User: What surface does this nanobody cover on its target, a YbaB/EbfC DNA-binding family protein from Rhodococcus?

Target: MNSGHQMDLVVERATGMANHLEDALHNLTRARARVTHESGLVSVEVDENGGMSGLWITESIAHVDSRELAAMITATAARAAQMVADRRERILASLQAAFTD

Starting nanobody: QVQLVESGGGLVQPGGSLRLSCAASGFDINDYIINWVRQPPGKGLEWVSGIIVAVGLKVYADSVEGRFTIIRDNDKKMVYLQMTSLKTEDTAVYYCAKDYFINFHGPYPGPRHEGQGTQVTVSS

Expert: It covers a strand running from target S53 to I57, pairing with its backbone, and a neighboring, largely hydrophobic helical patch including A62, L69, A70 and I73. All structures and outcomes here are computed predictions, not laboratory measurements. Numbering is sequential along each chain, without an antibody scheme. Each trial is built on and compared with the reference, the best design so far.

User: The first trial swaps in D31I and H105E. Binder D31 touches target A62, and H105 touches target S53. What happens?

Expert: It ranks worse. The variant cannot be placed reliably on the target, so contacts don't reveal which swap is responsible.

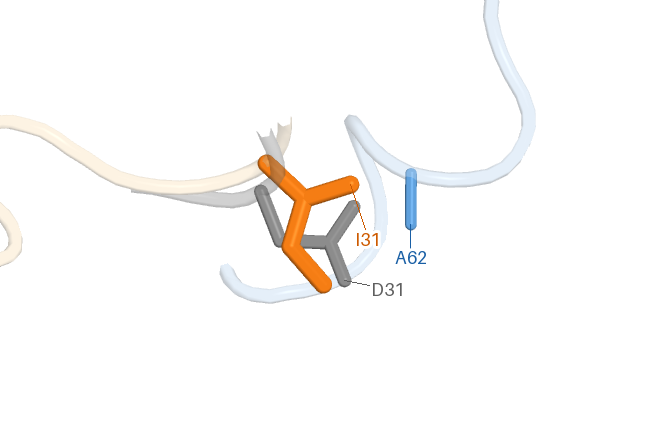
D31I near target A62, overlaid on the reference pose, with the old side chain gray, the new one orange and the target blue. Dashes in these pictures mark polar contacts in a single prediction; some don't hold up in repeat predictions, and the text doesn't count them.

User: What about D31S with I102N? Besides that A62 contact, this involves binder I102, which lies against target L55 and shares a backbone hydrogen bond with it.

Expert: The pair comes out far behind, with no dependable pose. Polar asparagine may suit the target leucine poorly, though neither swap is tested alone.

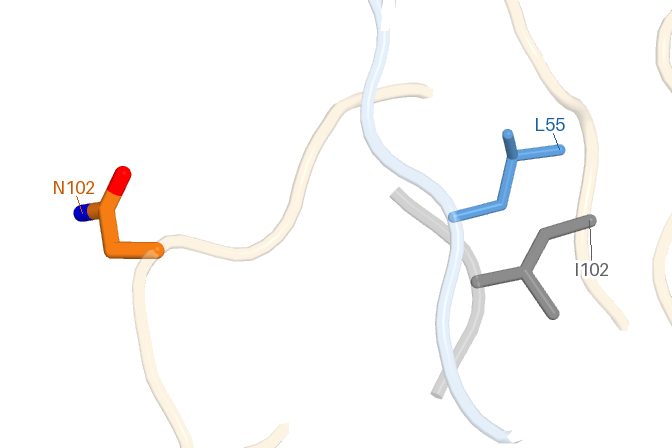
I102N near target L55, overlaid on the reference pose.

User: Binder I52 also touches target L55. How does I52L fare?

Expert: It ranks far better and becomes the reference. Leucine reaches both target L55 and I57, while binder I33, L57 and N103 gain contacts with target L55, M52 and W56, respectively. Moving the side chain's branch outward probably lets these hydrophobic surfaces fit more closely.

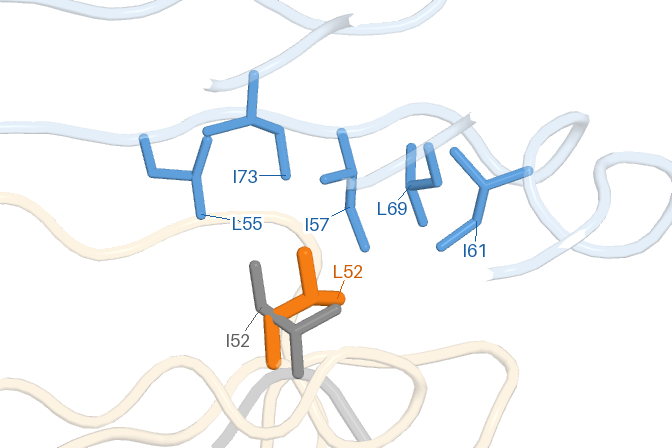
I52L among target L55, I57, I61, L69 and I73.

User: Next come A54K and F104P. Binder A54 grazes target S66 and L69; F104 contacts target M52 and S53, with a backbone hydrogen bond to S53.

Expert: This comes out ahead, and both swaps carry forward. K54 rests on target S66 and L69 and hydrogen-bonds to the backbone of I61 and V64. P104 touches only target S53 and loses the bond, while binder I102 gains packing against target L55. Lysine's reach may outweigh proline's losses.

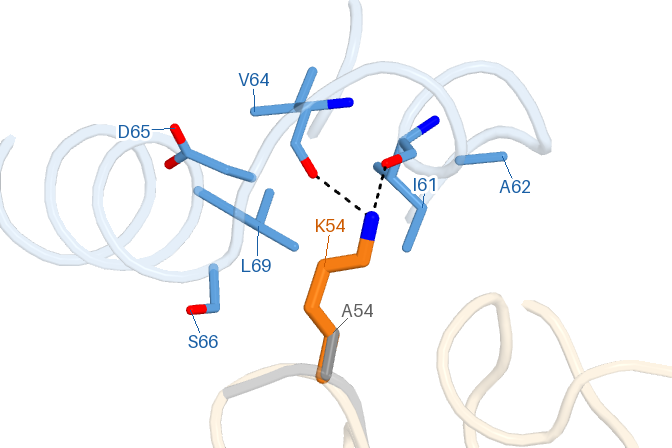
A54K beside target I61, V64, S66 and L69.

User: And N103S with H105K? Binder N103 meets target W56, and H105 now meets target R32 and S53.

Expert: The ranking is about level, so the reference stays. S103 only brushes target S53 and W56, and K105 finds no consistent partner, suggesting the old contacts contribute little.

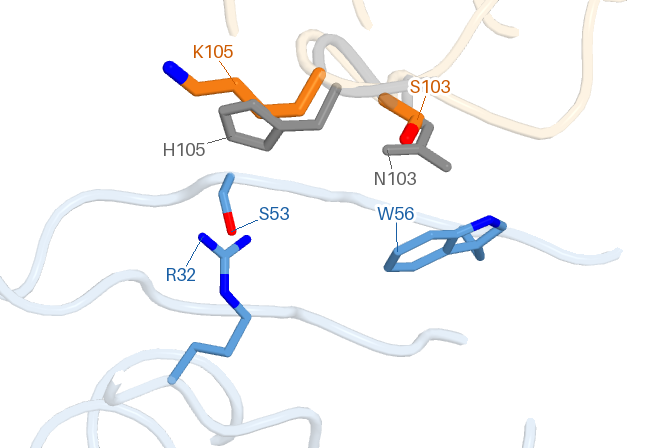
H105K and N103S near target R32, S53 and W56.

User: What of Y32F and Y100F? Binder Y32 skims target I57. Y100 lies along target I57, T58 and E59, bonding backbone to backbone with I57.

Expert: They rank about the same as the reference. Both phenylalanines keep those contacts, so the tyrosine hydroxyls appear dispensable.

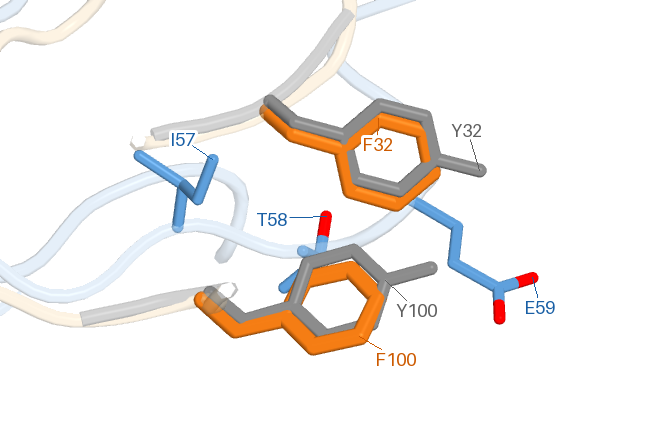
Y100F and Y32F near target I57, T58 and E59.

User: Binder G56 has no regular target contact, while F101 leans on target W56. How do G56D and F101H do?

Expert: It is roughly a tie. D56 has no steady partner either, and histidine still meets the tryptophan, so one ring can apparently stand in for another.

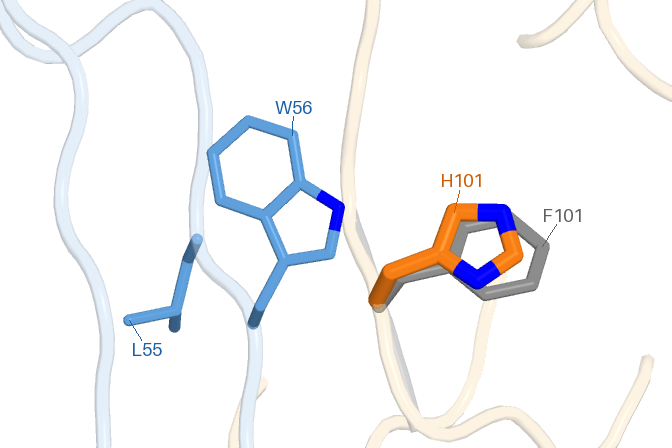
F101H beside target L55 and W56.

User: Take V55Y with Y100L. Binder V55 sits on target S66, L69 and A70, and Y100 has its backbone bond and packing along target I57 to E59.

Expert: That trial ranks far worse. Y55 keeps valine's partners and adds a hydrogen bond to the target S66 backbone, but L100 touches only target E59, losing the I57 bond. A bulky ring against the helix might disturb the strand pairing, although either swap could be responsible.

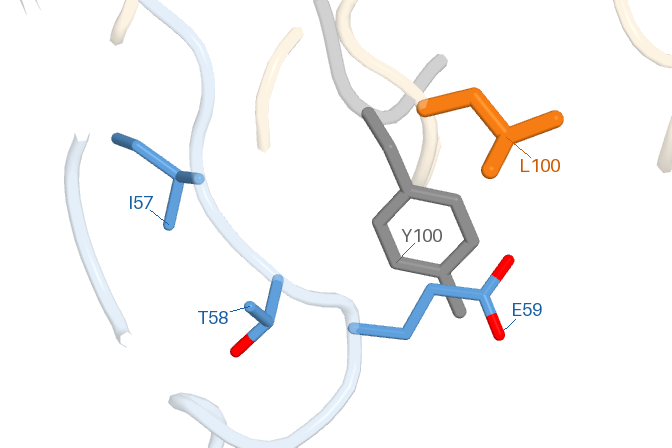
Y100L beside target I57, T58 and E59.

User: Suppose that same tyrosine changes through Y100D, alongside L57V. Binder L57 contacts target M52 and I73.

Expert: The prediction hardly moves, and neither swap is kept. V57 retains both partners, and binder V59 picks up target M52. D100 loses the packing but preserves the backbone bond to target I57, which may matter more than the ring.

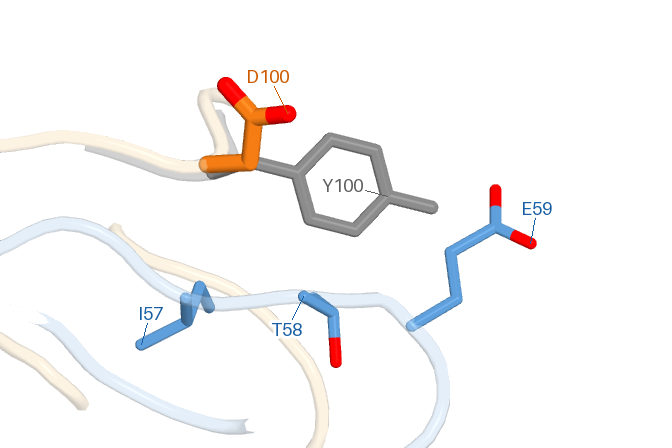
Y100D beside target I57, T58 and E59.

User: What does V55F do alone, where the binder's valine meets target S66, L69 and A70?

Expert: It falls far behind. Phenylalanine touches target L69, A70 and I73 but leaves S66, and binder Y100 loses target T58. The ring is probably too large to sit here without shifting the binder, which would also fit the tyrosine result.

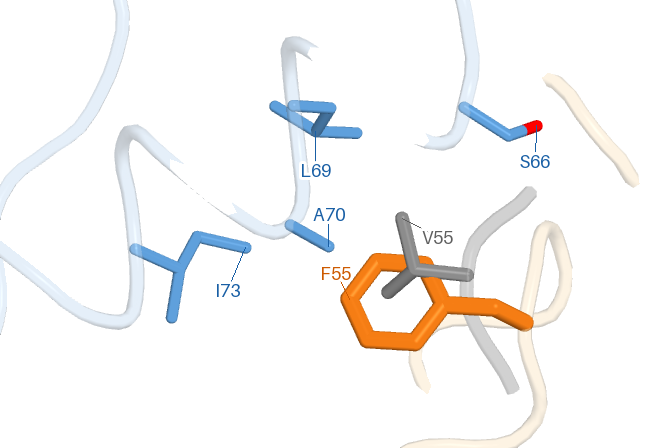
V55F against target S66, L69, A70 and I73.

User: How about V55I at that helical site, plus F101Q where the binder meets target W56?

Expert: This ranks about even. I55 keeps valine's contacts, and Q101 both touches and hydrogen-bonds to target W56. A modestly larger aliphatic residue seems to fit at 55, and 101 apparently needs no ring.

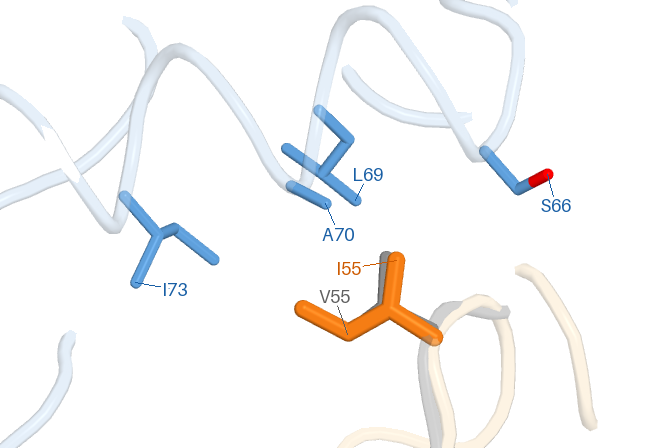
V55I against target S66, L69, A70 and I73.

User: Consider K54H and I102V. Binder K54 bonds to the backbone of target I61 and V64 and touches S66 and L69; I102 packs and pairs with target L55.

Expert: The design ranks far worse, and its placement is too uncertain to read contacts from. Histidine may lack lysine's reach, or valine may cover the target leucine less well.

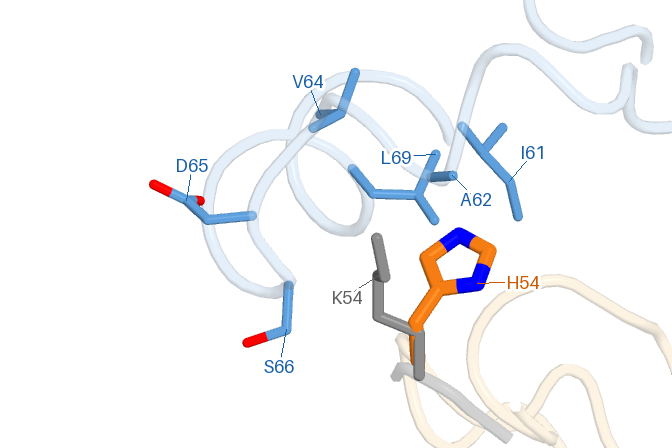
K54H near target I61, V64, S66 and L69, overlaid on the reference pose.

User: And D31S with H105R, where binder D31 touches target A62 and H105 touches target R32 and S53?

Expert: There is little change in rank. S31 still meets target A62. R105 forms a salt bridge with target D47 but lies against the positively charged R32, so attraction and repulsion may cancel.

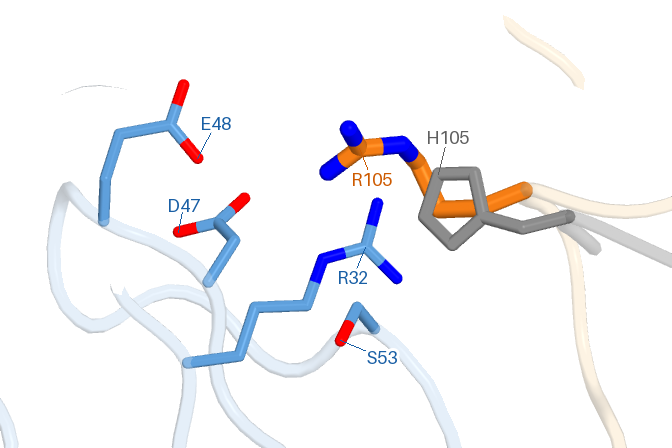
H105R near target R32, D47, E48 and S53.

User: What about D31L and V55I, replacing the binder residues on target A62 and on S66, L69 and A70?

Expert: They come out about level, leaving the reference in place. Both keep their partners, and binder K54 adds contact with target D65 and a backbone hydrogen bond to S66. The contacts don't explain why these additions bring no gain.

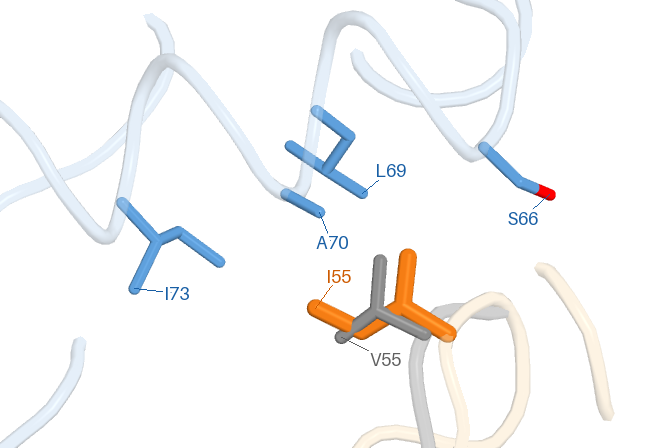
V55I beside target S66, L69, A70 and I73.

User: How do Y100R and P104V fare? Binder Y100 pairs with target I57 and touches I57 through E59, while P104 rests on target S53.

Expert: They rank better, making this the reference. R100 keeps the backbone bond and contacts with target I57 and E59, but not T58. V104 touches target S53 and restores the backbone bond there. Valine has the amide hydrogen that proline lacks, a plausible source of the gain. Arginine may also suit the acidic E59, though no salt bridge is predicted.

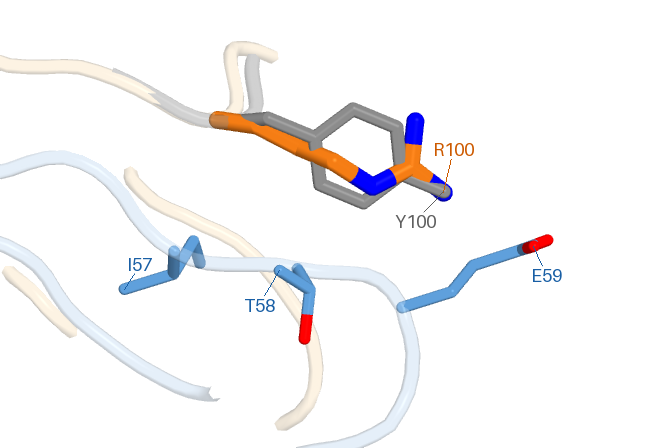
Y100R beside target I57, T58 and E59.

User: What happens with D31S and V104P? Binder D31 contacts target A62, and V104 has that packing and bond with target S53.

Expert: The variant comes out behind. S31 only grazes target I57, I61 and A62, and P104 touches target S53 without the bond. Binder K54 gains a hydrogen bond to the target A62 backbone, and H105 gains one to target S53. Lost strand pairing likely outweighs these, though the serine may contribute.

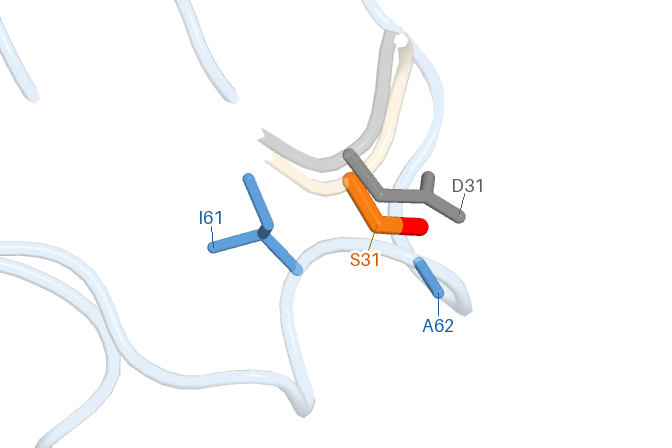
D31S near target I61 and A62.

User: Which design ranks best overall?

Expert: The one carrying I52L, A54K, Y100R and F104V relative to the start. It ranks far better than the starting nanobody, with a confidently predicted interface.

Its sequence: QVQLVESGGGLVQPGGSLRLSCAASGFDINDYIINWVRQPPGKGLEWVSGILVKVGLKVYADSVEGRFTIIRDNDKKMVYLQMTSLKTEDTAVYYCAKDRFINVHGPYPGPRHEGQGTQVTVSS

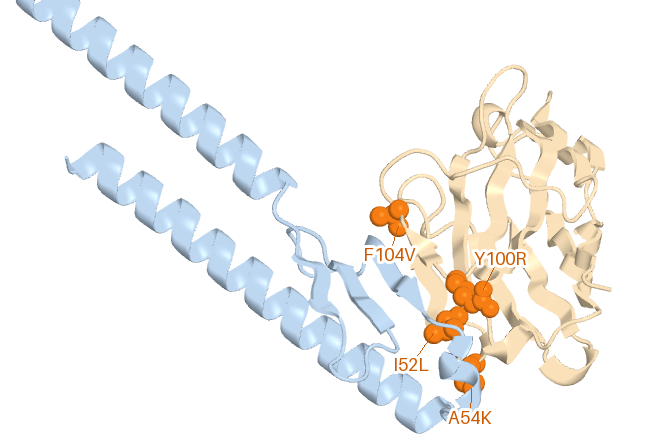
The whole final complex, with the target pale blue, the binder pale orange and side chains that differ from the start as orange spheres.

User: So what does this target want from a binder?

Expert: The predictions favor backbone pairing from binder positions 100, 102 and 104 to target I57, L55 and S53. Position 100 accepts varied side chains while that bond survives. Isoleucine looks safest at 102 and valine preferable to proline at 104, though both inferences rest on paired swaps.

Alongside the strand, they favor leucine at binder 52 against target L55 and I57, the only gain traced to a single swap. They also point to lysine at 54, reaching the target backbone at I61 and V64, and valine or isoleucine at 55 against the helix. Binder 101 and 103 appear tolerant. Avoid aromatic rings at 55 and swaps that break the strand pairing, and treat histidine at 54 and asparagine or valine at 102 with caution.